# Substitutions in a minibinder against a TIGR03066 family protein

The target is a TIGR03066 family protein from Gemmataceae.

Target sequence: MSRLFSLSLLILSLSTAITLAQEKLDPKKLLGKWEPVDSKLTNLTLEFADKGKWTLTVEIMGKTEKAEGTYKLDGNKLEVTIAFAGQEQKEVLTVKKLTDTEFVTTDSKGKDEAFRRKK

Starting binder: NEYAEEVLEALGYYERFLMRQGEKMIEKNAKKSPEAALKAIENFEKEYRRFKKFAASILKDLRKYLKEEAEEQ

Backbone model:
Amino acid sequence: MSRLFSLSLLILSLSTAITLAQEKLDPKKLLGKWEPVDSKLTNLTLEFADKGKWTLTVEIMGKTEKAEGTYKLDGNKLEVTIAFAGQEQKEVLTVKKLTDTEFVTTDSKGKDEAFRRKK
Amino acid sequence: NEYAEEVLEALGYYERFLMRQGEKMIEKNAKKSPEAALKAIENFEKEYRRFKKFAASILKDLRKYLKEEAEEQ
């Protein structure tokens, strides 16, 4: 009863690479304004716009800061560039959920962030 | 005060965002050269100083708000 022997056979017969459960996401559902589901962060607006542009707006007591960049949704992978200090920073997020009202991502370290659509 | 908590949480969120971007920029440039890393640190310091001014302005207004609320009692 050798687990190493069985594992080798299983790997070979599994010619099914782990097919990432790639849901067909509708990129148009990403368009618009989102806020973190943490109810205490109503001062933050994440917007995905036409032509692959995004912004993050922080408005606190009438004062505003913004971050911006580009995005591309490819399957369940959301590629984001962030304009920062005269350079572009790139992140690739996995979209776990995208509906008309919910948007959930996971970063490369496995950290989730959830958003709800902002009216 | 719940409003003060919301203000501080939003500031914290934005600061963590900036720190994440700064770390990535410095790491990327350090792989290129020590000179690129030093320049990246200078640029990050500029961005962090901008944040500090933003935060200080908000905290000044928050202090005023809380002081006025205390006086209404």
């Amino acid at each position: 009863m050798s687990r190493l022997f069985s594992l080798s056979l299983l790997i070979l017969s599994l010619s099914t690479a782990i097919t990432l459960a790639q849901e067909k996401l509708d990129p148009k559902k990403l368009l618009g304004k989102w806020e973190p589901v943490d109810s205490k962060l109503t001062n933050l607006t994440l917007e995905f716009a036409d032509k692959g542009k995004w912004t993050l707006t922080v408005e606190i007591m009438g004062k505003t800061e913004k971050a911006e960049g580009t995005y591309k949704l490819d399957g369940n992978k959301l590629e984001v560039t962030i304009a920062f200090a005269g350079q572009e920073q790139k992140e690739v997020l996995t979209v776990k959920k995208l509906t008309d009202t919910e948007f959930v991502t996971t970063d490369s370290k496995g950290k989730d962030e959830a958003f709800r659509r902002k009216k | 005060n719940e409003y003060a908590e919301e203000v501080l949480e939003a500031l914290g969120y934005y600061e963590r965002f900036l720190m994440r971007q700064g770390e990535k920029m410095i790491e990327k440039n350090a792989k290129k050269s020590p000179e690129a890393a030093l320049k990246a640190i200078e640029n990050f310091e500029k961005e962090y100083r901008r944040f500090k001014k933003f935060a200080a302005s908000i905290l000044k207004d928050l202090r005023k708000y809380l002081k006025e609320e205390a006086e209404e009692q």

Every structure and binding effect described here is predicted by computation, not measured.

## Trial 1: A10G + Y14Q

Binder Ala10 rests on target Asn43 and Ile60, and binder Tyr14 on target Val58 and Glu65. How do smaller residues compare with the starting design, the first incumbent?

Result: The rank is about the same, so neither is kept. Gly10 only grazes the target and Gln14 holds just Glu65. New packing elsewhere, including binder Leu18 on target Phe84, may compensate.

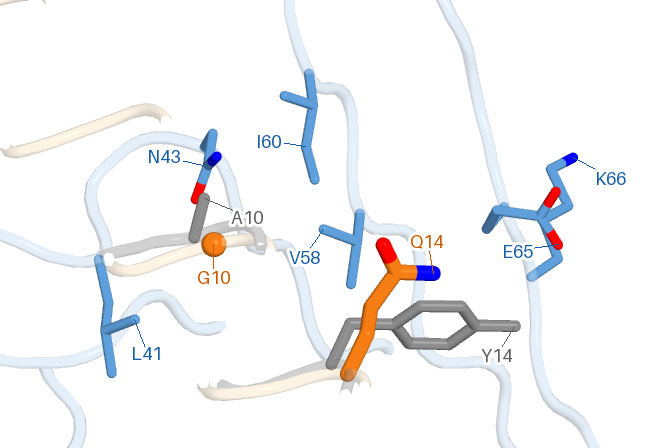
Y14Q + A10G near target Asn43, Val58, Ile60 and Glu65, with old side chains gray, new ones orange and target residues blue. The close-ups each come from a single predicted structure, whose polar contacts are dashed; the discussion ignores those that don't recur across predictions.

## Trial 2: R50K + S57D + L62I

On the binder's second helix, Arg50 forms a salt bridge with target Glu65, Ser57 touches target Lys63, and Leu62 brushes target Met61. What does replacing all three do?

Result: Computed binding holds steady, and the incumbent stays. Lys50 loses the bridge, Asp57 lies against Lys63, and Ile62 meets Met61 more fully, so losses and gains may cancel.

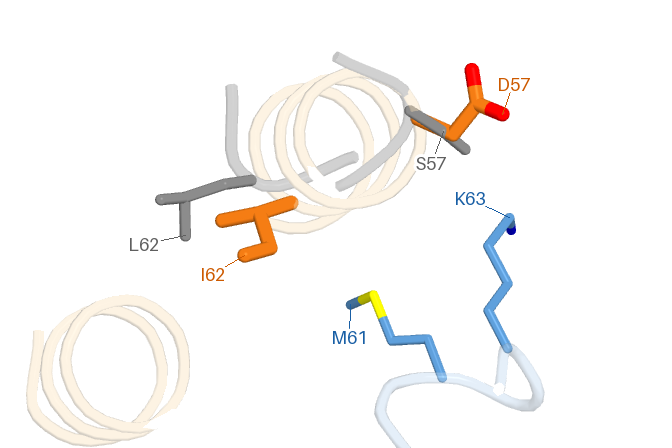
S57D + L62I beside target Met61 and Lys63.

## Trial 3: A10F + F44M

Binder Ala10 sits against target Asn43 and Ile60, and binder Phe44 against target Phe84. What follows from adding one ring and removing another?

Result: The design ranks worse and is dropped. Phe10 contacts target Val58 and Ile60, and Met44 still meets Phe84, but the binder shifts and its Tyr13 loses a hydrogen bond to target Glu113. Crowding at position 10 is plausible, though F44M may contribute.

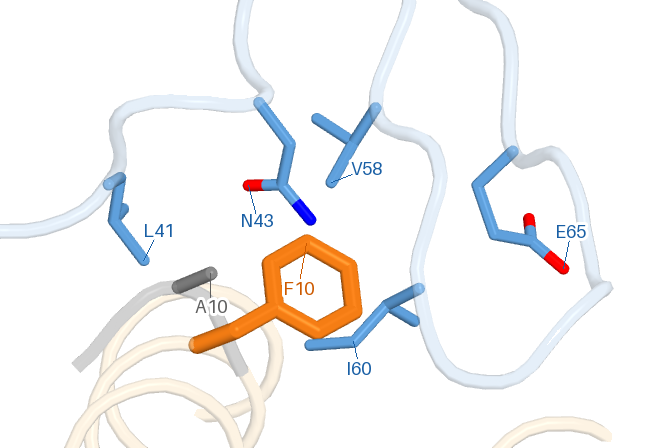
A10F among target Asn43, Val58 and Ile60.

## Trial 4: M25Y + F54Y

Binder Met25 touches target Phe84, Ala85 and Gln87, while binder Phe54 lies along target Lys63, Thr64 and Glu65. How do two tyrosines fare?

Result: The rank hardly moves, and neither is retained. Both preserve the packing. Tyr25's backbone hydrogen-bonds to target Gln89, and Tyr54 to the backbone of target Val58 and Lys63. These bonds may merely replace bonds to water.

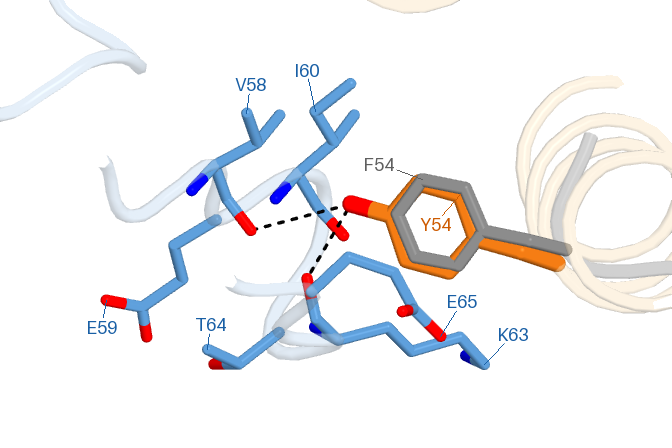
F54Y with target Val58, Lys63, Thr64 and Glu65.

## Trial 5: M25I + D61F

Binder Met25 covers target Phe84, Ala85 and Gln87. Binder Asp61 touches target Met61 and pairs with the charge of target Lys63. Does hydrophobic replacement matter here?

Result: Computed binding is essentially unchanged, leaving the incumbent in place. Ile25 trades Ala85 for target Gln89, and Phe61 keeps Met61 without the salt bridge, which suggests that bridge is dispensable.

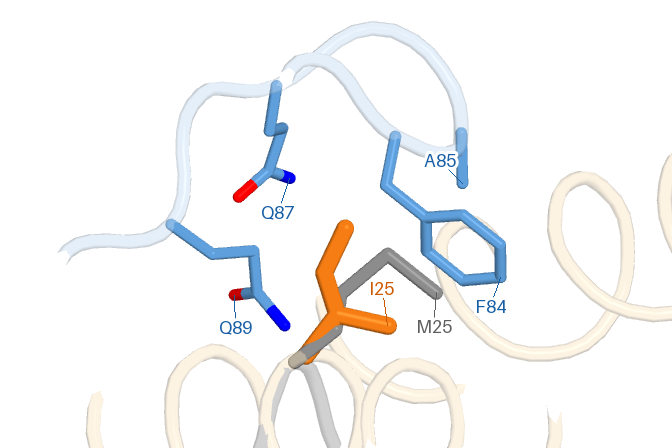
M25I by target Phe84, Ala85, Gln87 and Gln89.

## Trial 6: Y14W + I58V

Binder Tyr14 contacts target Val58 and Glu65, and binder Ile58 contacts target Ile60. What happens when the first grows and the second shrinks?

Result: Computed binding goes up, and both substitutions enter the incumbent. Trp14 adds target Leu56, Lys66 and Ala67 to the old contacts, while binder Val58 touches target Ile60 and Lys63. The broad indole probably covers these strands better, although the two effects are not separated.

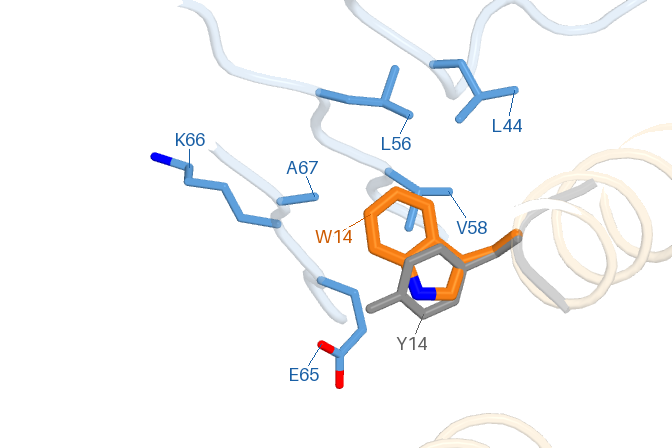
Y14W over target Leu56, Val58, Glu65, Lys66 and Ala67.

## Trial 7: L11W + Y13L

Binder Leu11 leans on target Ile60. Binder Tyr13 touches target Leu41 and Leu44 and hydrogen-bonds to target Glu113. What is the effect of redistributing this bulk?

Result: The variant ranks far lower and is discarded. Trp11 scarcely reaches Ile60, Leu13 retains only Leu44, and binder Trp14 and Phe17 both lose target Leu56. Either substitution could be unseating the first helix.

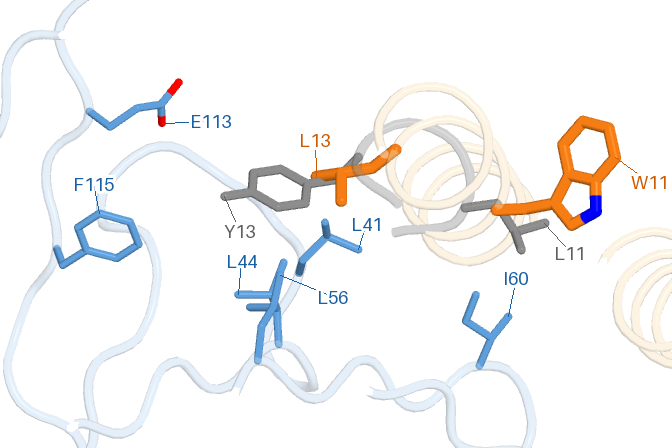
Y13L + L11W near target Leu41, Leu44, Ile60 and Glu113.

## Trial 8: A10Y + L11V

Binder Ala10 and Leu11 share target Ile60, and Ala10 also meets target Asn43. How does a larger residue beside a smaller one rank?

Result: It ranks worse, and the incumbent stands. Tyr10 and Val11 keep those partners, but binder Tyr13 loses its bond to target Glu113. As in trial 3, a ring at position 10 may displace its neighbours; valine also suits helices less than leucine does.

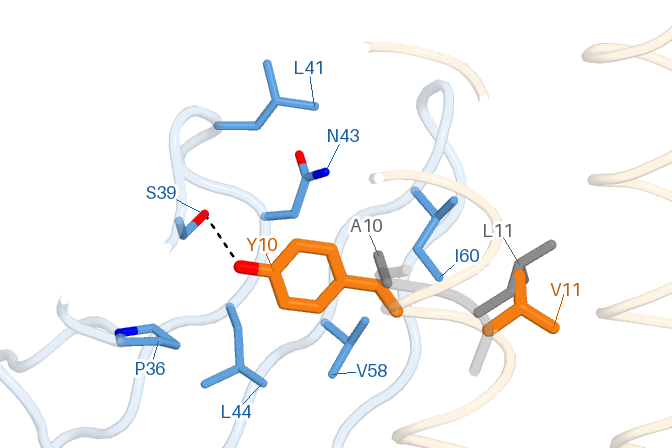
A10Y + L11V against target Asn43 and Ile60.

## Trial 9: F17H + L62I

Binder Phe17 lies on target Leu56 and Ala67, and binder Leu62 on target Met61. What do a more polar ring and a leucine isomer bring?

Result: Computed binding goes down, so both are dropped. His17 only skims target Ala67 and Ile82, while Ile62 keeps Met61. Since L62I appears harmless in trial 2, lost hydrophobic packing at position 17 is the likelier cause.

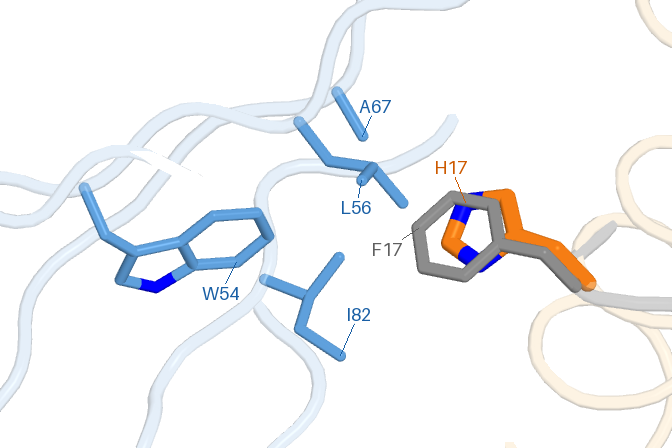
F17H near target Leu56, Ala67 and Ile82.

## Trial 10: D61E + L62A

Binder Asp61 and Leu62 both touch target Met61, and Asp61 forms a salt bridge with target Lys63. Does side-chain length matter here?

Result: The design ranks level with the incumbent, which remains. Glu61 keeps Met61 but loses the bridge, and Ala62 makes little contact. This end of the interface seems forgiving.

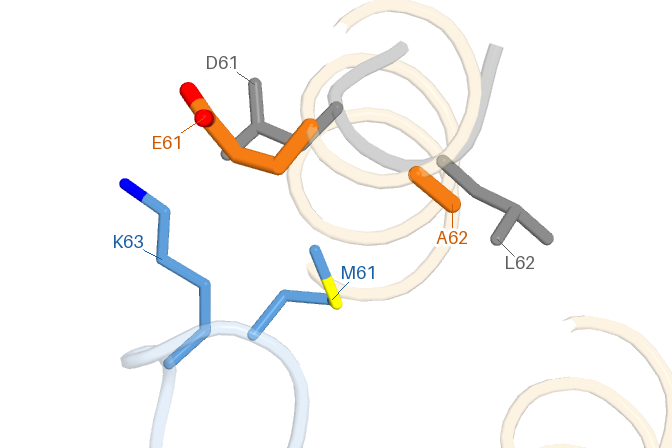
D61E + L62A beside target Met61 and Lys63.

## Trial 11: Y13E + M25H

Binder Tyr13 engages target Leu41, Leu44 and Glu113, and binder Met25 engages target Phe84, Ala85 and Gln87. How do more polar replacements compare?

Result: There is no clear change in rank, and neither is adopted. Glu13 touches only Leu41, while His25 keeps the old packing and bonds through its backbone to target Gln89. The contacts do not explain why losing the tyrosine costs so little.

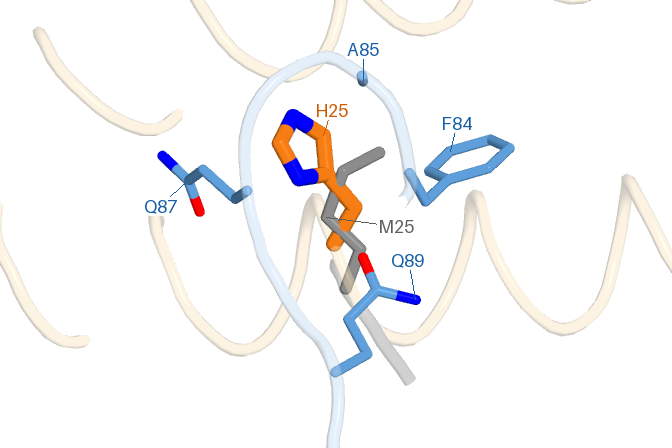
M25H with target Phe84, Ala85, Gln87 and Gln89.

## Trial 12: Q21R + G22A

Binder Gln21 rests on target Ile82 and Phe84, and binder Gly22 just reaches the latter. What comes of adding a charge and a methyl group?

Result: Computed binding stays about level, and the incumbent is unchanged. Arg21 adds hydrogen bonds to target Gln89 and a salt bridge to target Glu91, while Ala22 remains marginal. Binder Lys28 loses its bonds to target Gln87 and Glu88, perhaps offsetting the gain.

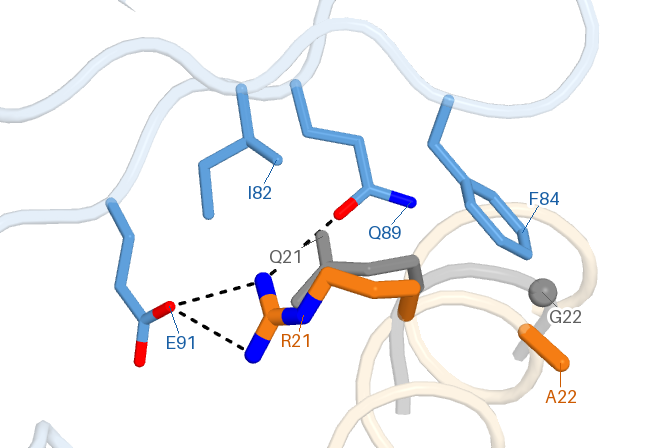
Q21R + G22A near target Ile82, Phe84, Gln89 and Glu91.

## Trial 13: A10G + Q21L + A55K

Binder Ala10 touches target Asn43 and Ile60, binder Gln21 touches target Ile82 and Phe84, and binder Ala55 has no lasting partner. Where does this combination rank?

Result: It ranks higher, and all three are carried forward. Leu21 keeps Ile82 and Phe84, Gly10 makes only faint contact, and Lys55 makes no consistent one. Binder Leu18 also reaches Phe84. Leucine plausibly suits this nonpolar patch better than an amide, but no substitution is isolated.

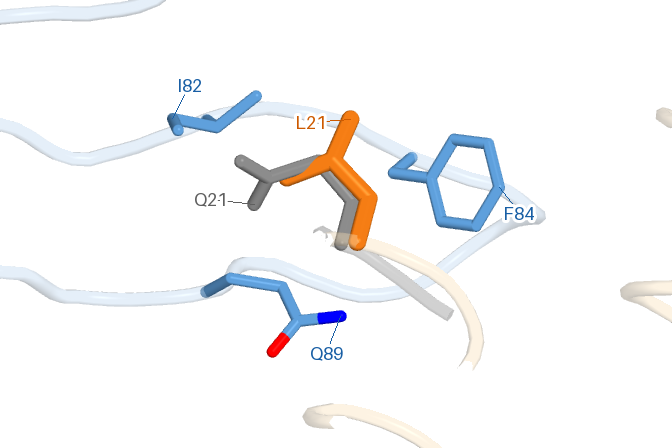
Q21L against target Ile82, Phe84 and Gln89.

## Trial 14: F17H + N43Q

Binder Phe17 covers target Leu56 and Ala67, while binder Asn43 grazes target Ala85. How does histidine fare alongside a longer amide?

Result: Computed binding goes down sharply, and the pair is rejected. Gln43 gains a hydrogen bond to target Gln87, but His17 loses Leu56 and nearly loses Ala67. Together with trial 9, this points to a need for hydrophobic packing at position 17.

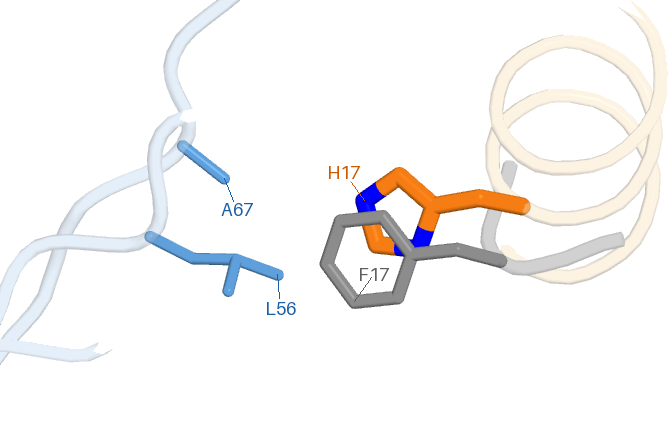
F17H beside target Leu56 and Ala67.

## Trial 15: W14Y + M25I

Binder Trp14 spans target Leu56, Val58 and Glu65 through Ala67, and binder Met25 meets target Phe84, Ala85 and Gln87. What happens when tyrosine returns, paired with isoleucine?

Result: The variant ranks lower, so Trp14 and Met25 stay. Tyr14 hydrogen-bonds to the backbone of target Lys66 and Ala67 instead of packing there, and Ile25 holds only Phe84. M25I appears tolerated in trial 5, making the smaller ring the stronger suspect.

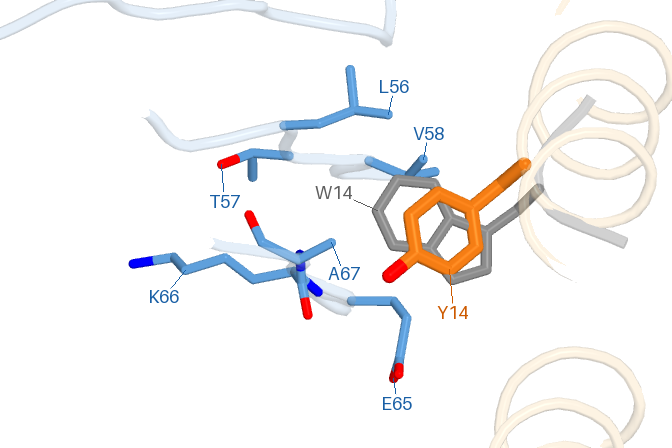
W14Y over target Leu56, Val58, Glu65, Lys66 and Ala67.

## Trial 16: E9Q + V58D

Binder Glu9 touches target Lys40 and Leu41, close to the like charge of target Asp38. Binder Val58 contacts target Ile60, Met61 and Lys63. What follows from removing one acid and introducing another?

Result: The design ranks far worse and is dropped. No reliable bound arrangement emerges, so new contacts cannot be read. A likely cause is the cost of burying aspartate against nonpolar Ile60 and Met61.

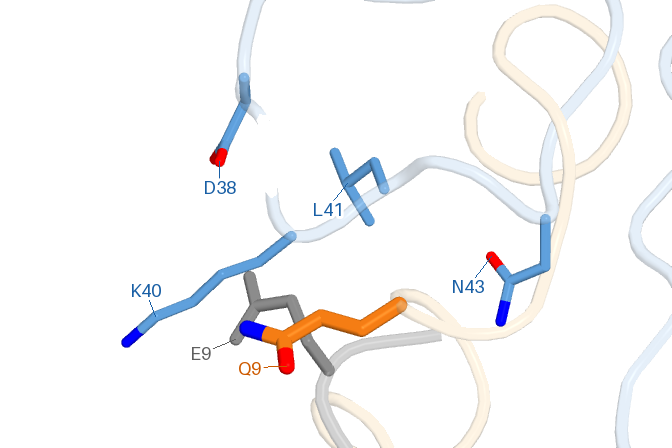
E9Q, laid onto the incumbent's pose, near target Asp38, Lys40 and Leu41.

## Trial 17: E6S + R50K

Binder Glu6 hydrogen-bonds through its backbone to target Asn43, and binder Arg50 pairs with target Glu65. How do shorter side chains perform?

Result: The rank is much the same, and neither is kept. Ser6 adds hydrogen bonds to target Thr42, Asn43 and the Lys40 backbone, while Lys50 loses steady contact. The new bonds and the lost salt bridge may balance.

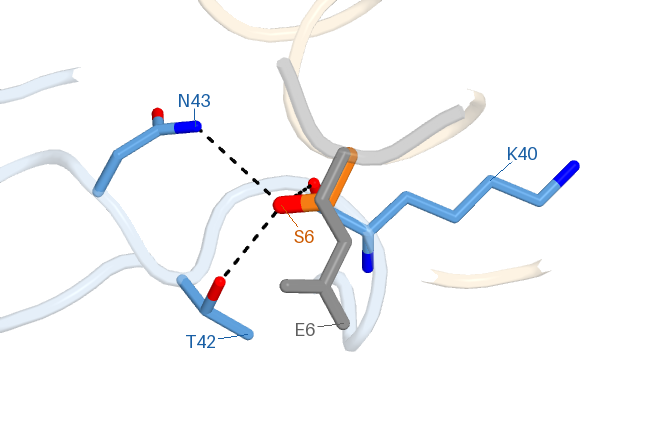
E6S among target Lys40, Thr42 and Asn43.

## Trial 18: F44L + D61E

Binder Phe44 meets target Phe84, and binder Asp61 engages target Met61 and Lys63. What do two conservative substitutions do?

Result: Computed binding goes down, and the incumbent holds. Leu44 still touches Phe84, but binder Met25 no longer does, and Glu61 lacks the salt bridge. Because D61E appears tolerated in trial 10, looser packing around Phe84 is the likelier reason.

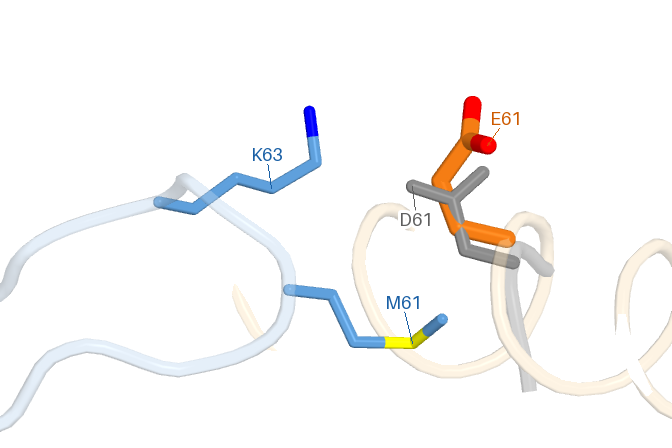
D61E next to target Met61 and Lys63.

## Trial 19: E6S + E9A

Binder Glu6 offers a backbone hydrogen bond to target Asn43, and binder Glu9 lies on target Lys40 and Leu41, near target Asp38. What if both acids go?

Result: The design ranks better and becomes the incumbent. Ser6 repeats its bonds from trial 17, and Ala9 keeps Lys40 without placing a charge near Asp38. The gain may reflect relieved repulsion, the serine's bonds with binder Arg50 now intact, or both.

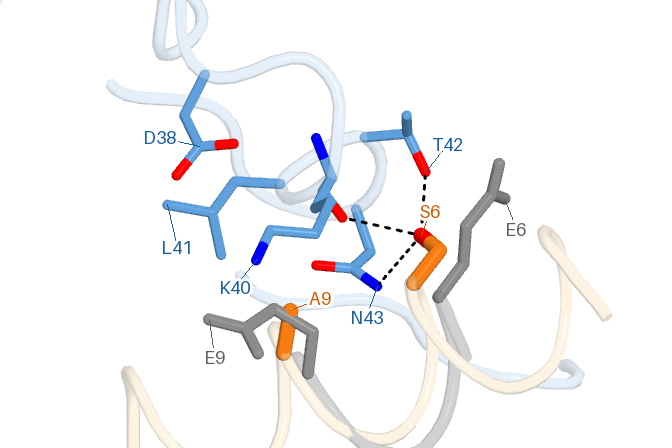
E6S + E9A by target Asp38, Lys40, Thr42 and Asn43.

## The final design: E6S + E9A + A10G + Y14W + Q21L + A55K + I58V

The best design combines trials 6, 13 and 19. It ranks far higher than the start, and its interface is confidently predicted.

Final sequence: NEYAESVLAGLGYWERFLMRLGEKMIEKNAKKSPEAALKAIENFEKEYRRFKKFKASVLKDLRKYLKEEAEEQ

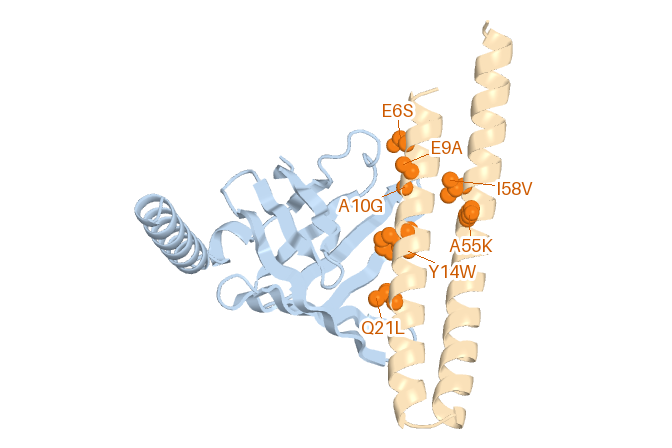
The whole final complex, with the target pale blue, the binder pale orange and side chains that differ from the start as orange spheres.

## What this target wants from a binder

The predictions favor a first helix that lays hydrophobic side chains across the target's strands. Binder position 14 does best with tryptophan, spanning target Leu44, Leu56, Val58 and Glu65 through Ala67. Position 17 prefers phenylalanine, on target Leu56, Ala67 and Ile82. Binder Leu18, Leu21, Met25 and Phe44 surround target Phe84, while binder Leu11 and Val58 give target Ile60 aliphatic partners.

At the target loop from Lys40 to Asn43, the predictions favor small, uncharged binder residues: serine at 6, alanine at 9, and glycine or alanine at 10. Binder positions 25, 61 and 62 accept varied side chains, and extra polar contacts do not reliably raise computed binding.

Since every trial combines substitutions, these preferences are inferences. With that caution, the predictions argue against rings at binder position 10, tryptophan at 11, histidine at 17, losing the ring at 44, and an acid at 58.